# Editing a nanobody against Cas2

A proline set in a helix, with two acidic residues just before it and leucines just after, marks this site on the CRISPR-associated endoribonuclease Cas2 from a Planctomycetaceae bacterium. The binder is a nanobody. All structures and binding effects described here are computed, and none has been measured.

Target sequence: MSVWIAAYDIADDKRRSRVASVLLRLGQRIQDSVFVLHLEPEDLPALRLELGAELARDDLFDLYPVDQRGHRSQWRWQRPIDEYNPVIDLD

Starting nanobody: QVQLQESGGGLVQAGGSLRLSCAASGYTSSIDAMGWYRQAPGKEREFVAAIASNGRTFYADSVKGRFTISRDNAKNTVYLQMNSLKPEDTAVYYCAAYSERGGPTTYWGQGTQVTVSS

In silico complex, binder last:
């Protein structure tokens, strides 16, 4: 399986929800409109067929492959979440 | 440049089965994937199933376990075996073919009516 980043900008709530449902079958959401997907390159035409009928002319959708070196070099900022701990959350 | 012809639609009782066929003709060597969509009256078209060139299959959650997509490469034909049909499966079913050669293009068939009576 190859790793891919999918990102989209879809204004319509229904189309956006349907696209997210497709991507959830293939990977994990990492931002509101950004997913990490696990695909074989041979699967891409079928995925594009599935997505293409959901996407409208003015929607944006991008797929970027992430090789092993790029994946190992990722950097993430996340707010810490403890099950039970009064964290230093300044909110 | 690619023509798609669906067949096999009709009226069936709930719990029954139906098999749809979609034959591709024309510039079929350009086809990278094929699949099925459906549209019920007054509703938006929704994805049903697709099959990739490597034989991997994809299904909408609403049909998984009940529908099976398959492909006969020698005939350039895809099939949709629909089992355990429900009234909510009533729709016009469209075959689709996707090609990236010469730019991304989706080709559509004319549709075949499936009606599931309760």
């Amino acid at each position: 399986m190859s790793v891919w980043i999918a990102a989209y900008d879809i204004a319509d709530d229904k189309r956006r929800s349907r696209v997210a449902s497709v991507l959830l079958r293939l990977g994990q959401r990492i931002q509101d409109s950004v997913f990490v997907l696990h695909l074989e390159p041979e699967d891409l035409p079928a995925l594009r067929l599935e997505l293409g009928a959901e996407l409208a002319r003015d929607d944006l959708f991008d797929l970027y492959p992430v090789d092993q070196r790029g994946h190992r070099s990722q950097w993430r900022w996340q707010r810490p979440i403890d099950e039970y701990n009064p964290v230093i959350d300044l909110d | 440049q690619v023509q798609l012809q669906e067949s096999g639609g009709g009226l069936v009782q709930a719990g029954g089965s139906l098999r749809l066929s979609c034959a591709a003709s024309g510039y079929t060597s350009s086809i990278d994937a094929m699949g099925w969509y459906r549209q019920a009256p007054g509703k938006e078209r929704e994805f049903v199933a697709a099959i990739a060139s490597n034989g991997r299959t994809f299904y909408a959650d609403s049909v998984k376990g009940r529908f099976t997509i398959s492909r006969d490469n020698a005939k350039n034909t895809v099939y949709l075996q629909m089992n355990s049909l429900k009234p909510e499966d009533t729709a016009v079913y469209y075959c689709a073919a996707y090609s990236e050669r010469g730019g991304p293009t989706t080709y559509w068939g004319q549709g075949t009516q499936v009606t599931v009576s309760s």

Numbering runs sequentially along each chain, without an antibody scheme. At the start, binder D32, A33 and Y98 surround the proline, target P45, while binder N54 and R56 meet the acidic pair, target E42 and D43.

Step 1. S29F, in CDR1, is computed to be unfavorable. The serine has no lasting contact with the target, and with phenylalanine the nanobody cannot be placed reliably. The contacts do not explain the loss.

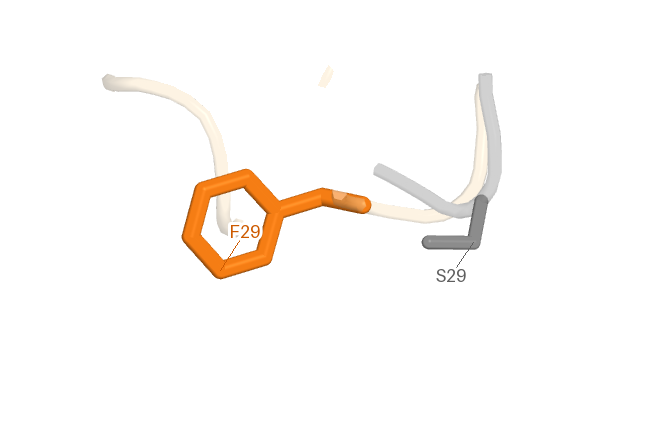
S29F overlaid on the earlier pose, with the old side chain gray and the new one orange; target residues, blue in other close-ups, are too distant to appear. Dashes in these pictures mark polar contacts in a single prediction; some don't hold up in repeat predictions, and the text doesn't count them.

Step 2. With D32I, the modelled interaction gets weaker. The CDR1 aspartate rests against target P45, whereas the isoleucine variant has no dependable pose. A greasy side chain might seem to suit proline, but this branched one may fit poorly.

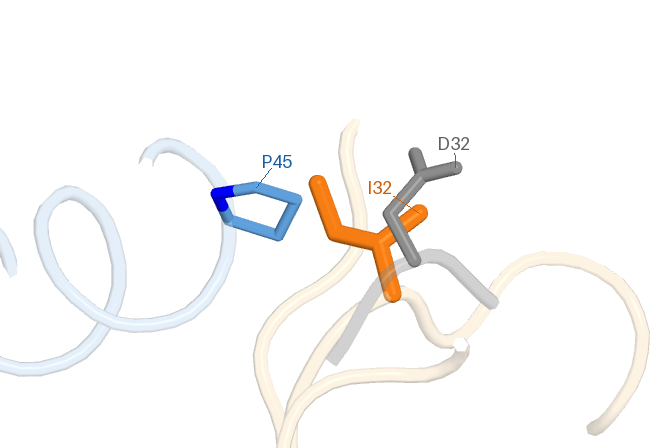
D32I beside target P45.

Step 3. A52M ranks lower than the starting design. The CDR2 alanine only grazes target E42, D43 and A46, and methionine leaves the binding geometry uncertain. There may be too little room for a long side chain.

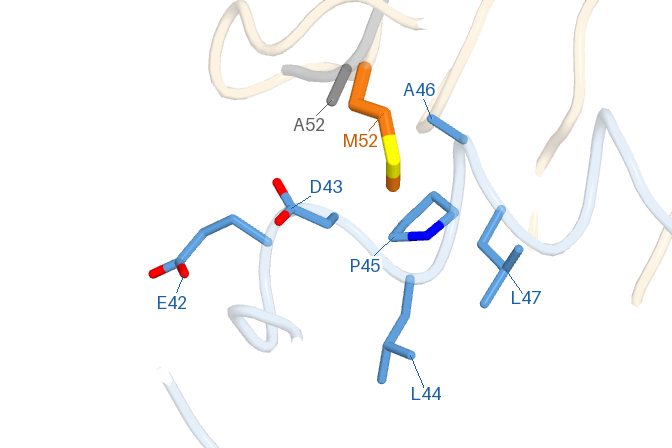
A52M overlaid on the earlier pose, with target residues E42 through L47.

Step 4. A96Q is predicted to be damaging. This CDR3 alanine lies just within reach of target L49, and no convincing complex emerges with glutamine. A larger, polar group is plausibly a poor neighbor for the leucine.

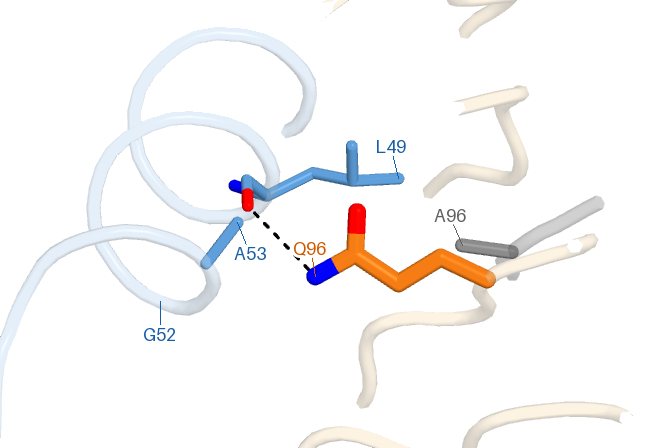
A96Q with target L49, G52 and A53.

Step 5. The charge reversal R56E weakens the modelled interaction. In CDR2, the arginine lies against target D43 and forms a salt bridge with it. Glutamate would turn that attraction into repulsion, which probably explains why the variant finds no reliable pose.

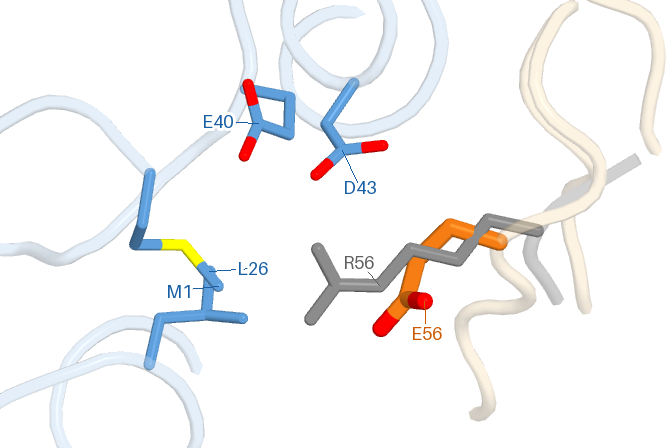
R56E with target M1, L26, E40 and D43.

Step 6. Y98F is computed to be unfavorable, so the starting sequence remains the best design so far. The CDR3 tyrosine covers target P45, R48 and L49. Removing only its hydroxyl makes the placement uncertain, a result that those packing contacts do not explain.

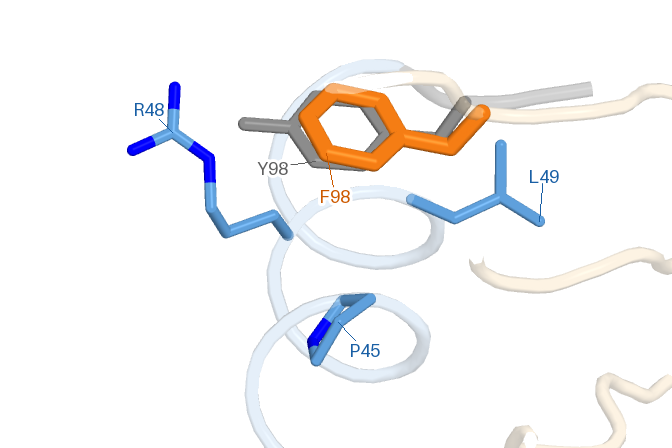
Y98F with target P45, R48 and L49.

Step 7. Y59V is predicted to be advantageous and is carried forward. Both side chains at this CDR2 position merely brush target R25, but elsewhere binder A50 now meets target L49, and binder F58 reaches target L47. The benefit may be indirect, with valine letting its neighbors settle against the hydrophobic part of the helix.

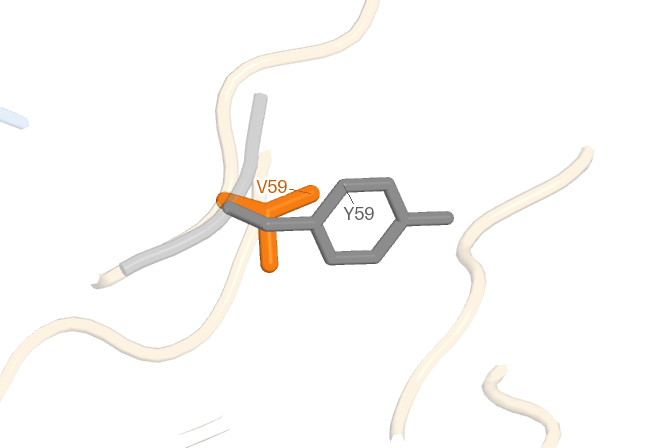
Y59V, with no target residue near enough to be shown.

Step 8. The modelled interaction gets stronger with N54R, which joins Y59V in the best design so far. The CDR2 asparagine touches target E42 and hydrogen-bonds to target D43; arginine keeps only the first contact. No new salt bridge appears, but a positive charge may suit this acidic patch through longer-range attraction.

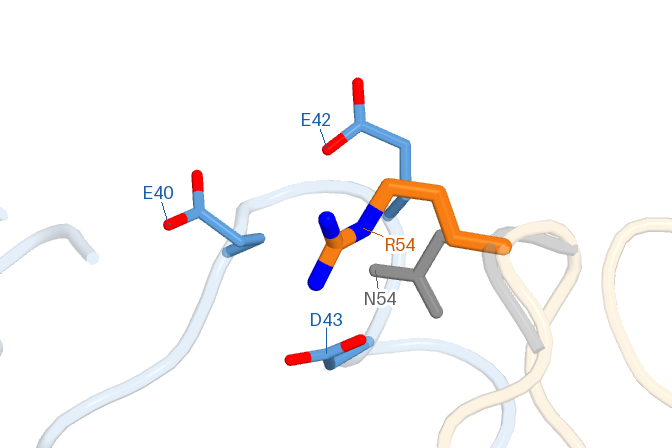
N54R with target E40, E42 and D43.

Step 9. A33F ranks far lower than the best design so far. The CDR1 alanine sits directly against target P45 and A46, and the phenylalanine variant cannot be positioned with confidence. A space that fits a methyl group probably cannot take an aromatic ring.

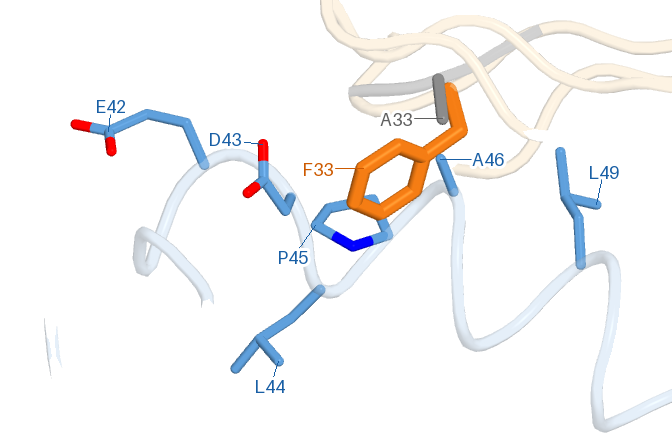
A33F overlaid on the earlier pose, with target residues including P45, A46 and L49.

Step 10. Y98P is predicted to be tolerated, with no clear gain, and is not kept. By now the tyrosine hydrogen-bonds to target R48 as well as lying against P45, R48 and L49. Proline retains target P45 and L49 but gives up R48, and binder E100 loses its salt bridge to that arginine. These links to target R48 therefore seem dispensable, or else proline compensates for them.

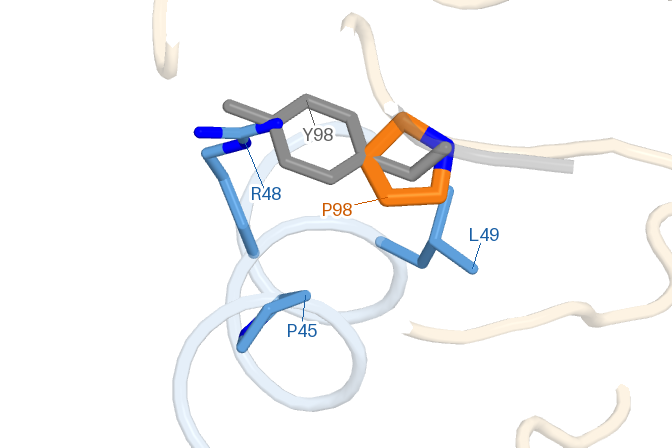
Y98P with target P45, R48 and L49.

Step 11. D32G leaves the modelled interaction about the same, and aspartate stays. Its packing against target P45 gives way to glancing contacts with target E42 and P45. Taken with D32I, this suggests that the aspartate contributes little, although a bulky, branched replacement can interfere.

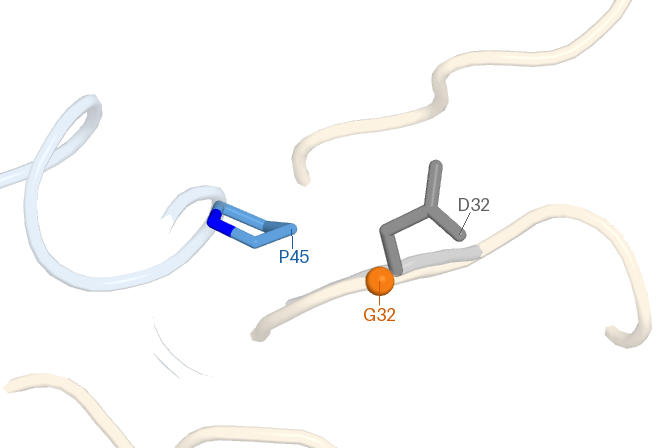
D32G beside target P45.

Step 12. Y98R is computed to be favorable and is adopted. Arginine keeps the packing against target P45, R48 and L49, but loses the hydrogen bond and puts a positive charge near target R48. Meanwhile, binder E100 gains packing against target P45 and R48, which may outweigh the repulsion. No simple rule of size or charge accounts for phenylalanine, proline and arginine together, and phenylalanine was tried on an earlier design.

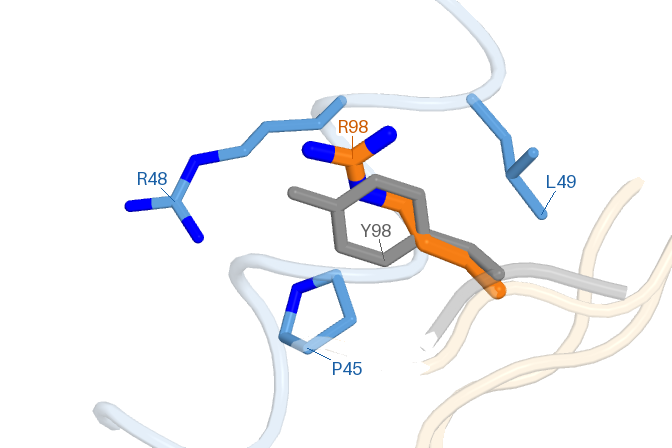
Y98R with target P45, R48 and L49.

Step 13. A50L is predicted to be severely damaging. The CDR2 alanine contacts target A46 and L49, and leucine extends this to target E50. Elsewhere, binder F47 shifts from target L49 to R25, binder F58 leaves target L47, and binder D61 loses its salt bridge to target R25. A new salt bridge from binder E44 to target R18 and packing of binder A96 against target L49 do not rescue the design. The extra bulk seems to push the interface out of register.

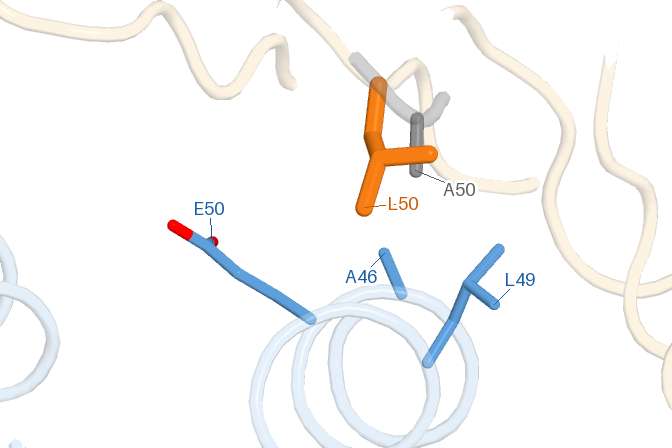
A50L with target A46, L49 and E50.

Step 14. M34N ranks about level with the best design so far and is set aside. Methionine and asparagine alike only skim target L49, so this CDR1 side chain probably adds little to the interface.

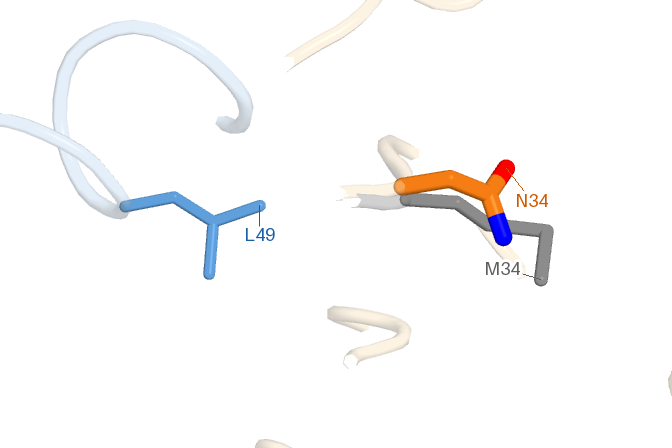
M34N beside target L49.

Step 15. With A33T, the modelled interaction gets much weaker. Alanine's fit against target P45 and A46 is replaced by an uncertain pose. Threonine is far smaller than phenylalanine, so the two results suggest that even modest growth is too much here.

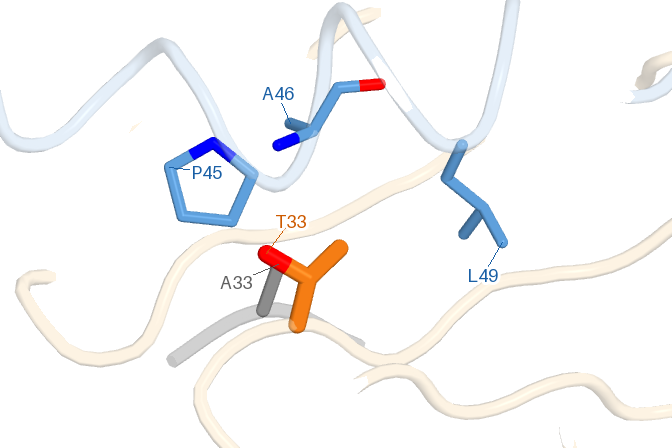
A33T with target P45, A46 and L49.

Step 16. T28I is computed to be roughly neutral and is not retained. Neither residue at this CDR1 position holds a persistent contact with the target, which is consistent with the lack of effect.

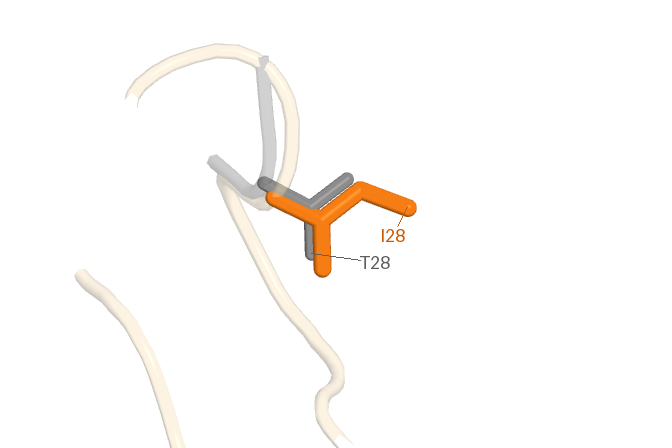
T28I, with no target residue near enough to be shown.

The best design overall is N54R/Y59V/Y98R. It ranks far higher than the starting nanobody, although its predicted interface carries only moderate confidence.

Final nanobody: QVQLQESGGGLVQAGGSLRLSCAASGYTSSIDAMGWYRQAPGKEREFVAAIASRGRTFVADSVKGRFTISRDNAKNTVYLQMNSLKPEDTAVYYCAARSERGGPTTYWGQGTQVTVSS

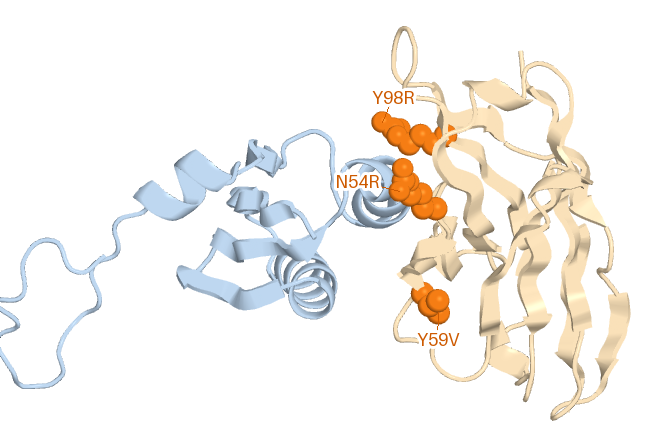
The final complex, with the target pale blue, the binder pale orange and the side chains of N54R/Y59V/Y98R as orange spheres.

Against this target, the predictions favor a binder that lies close to the helix bearing target P45, A46 and L49. Binder positions 33 and 50 do best as alanine among the residues tried, with the aromatic binder residues Y37, F47 and F58 packing around them, although those three were never edited. Arginine is the preferred residue at binder position 98, alongside binder E100, which pairs with target R48. Valine is favored over tyrosine at binder position 59, apparently through its neighbors.

Facing target E42 and D43, the predictions favor arginine at binder positions 54 and 56, and disfavor glutamate at 56. They argue most strongly against added bulk at binder positions 33 and 50, and also against F29, I32, M52, Q96 and F98 in the binder.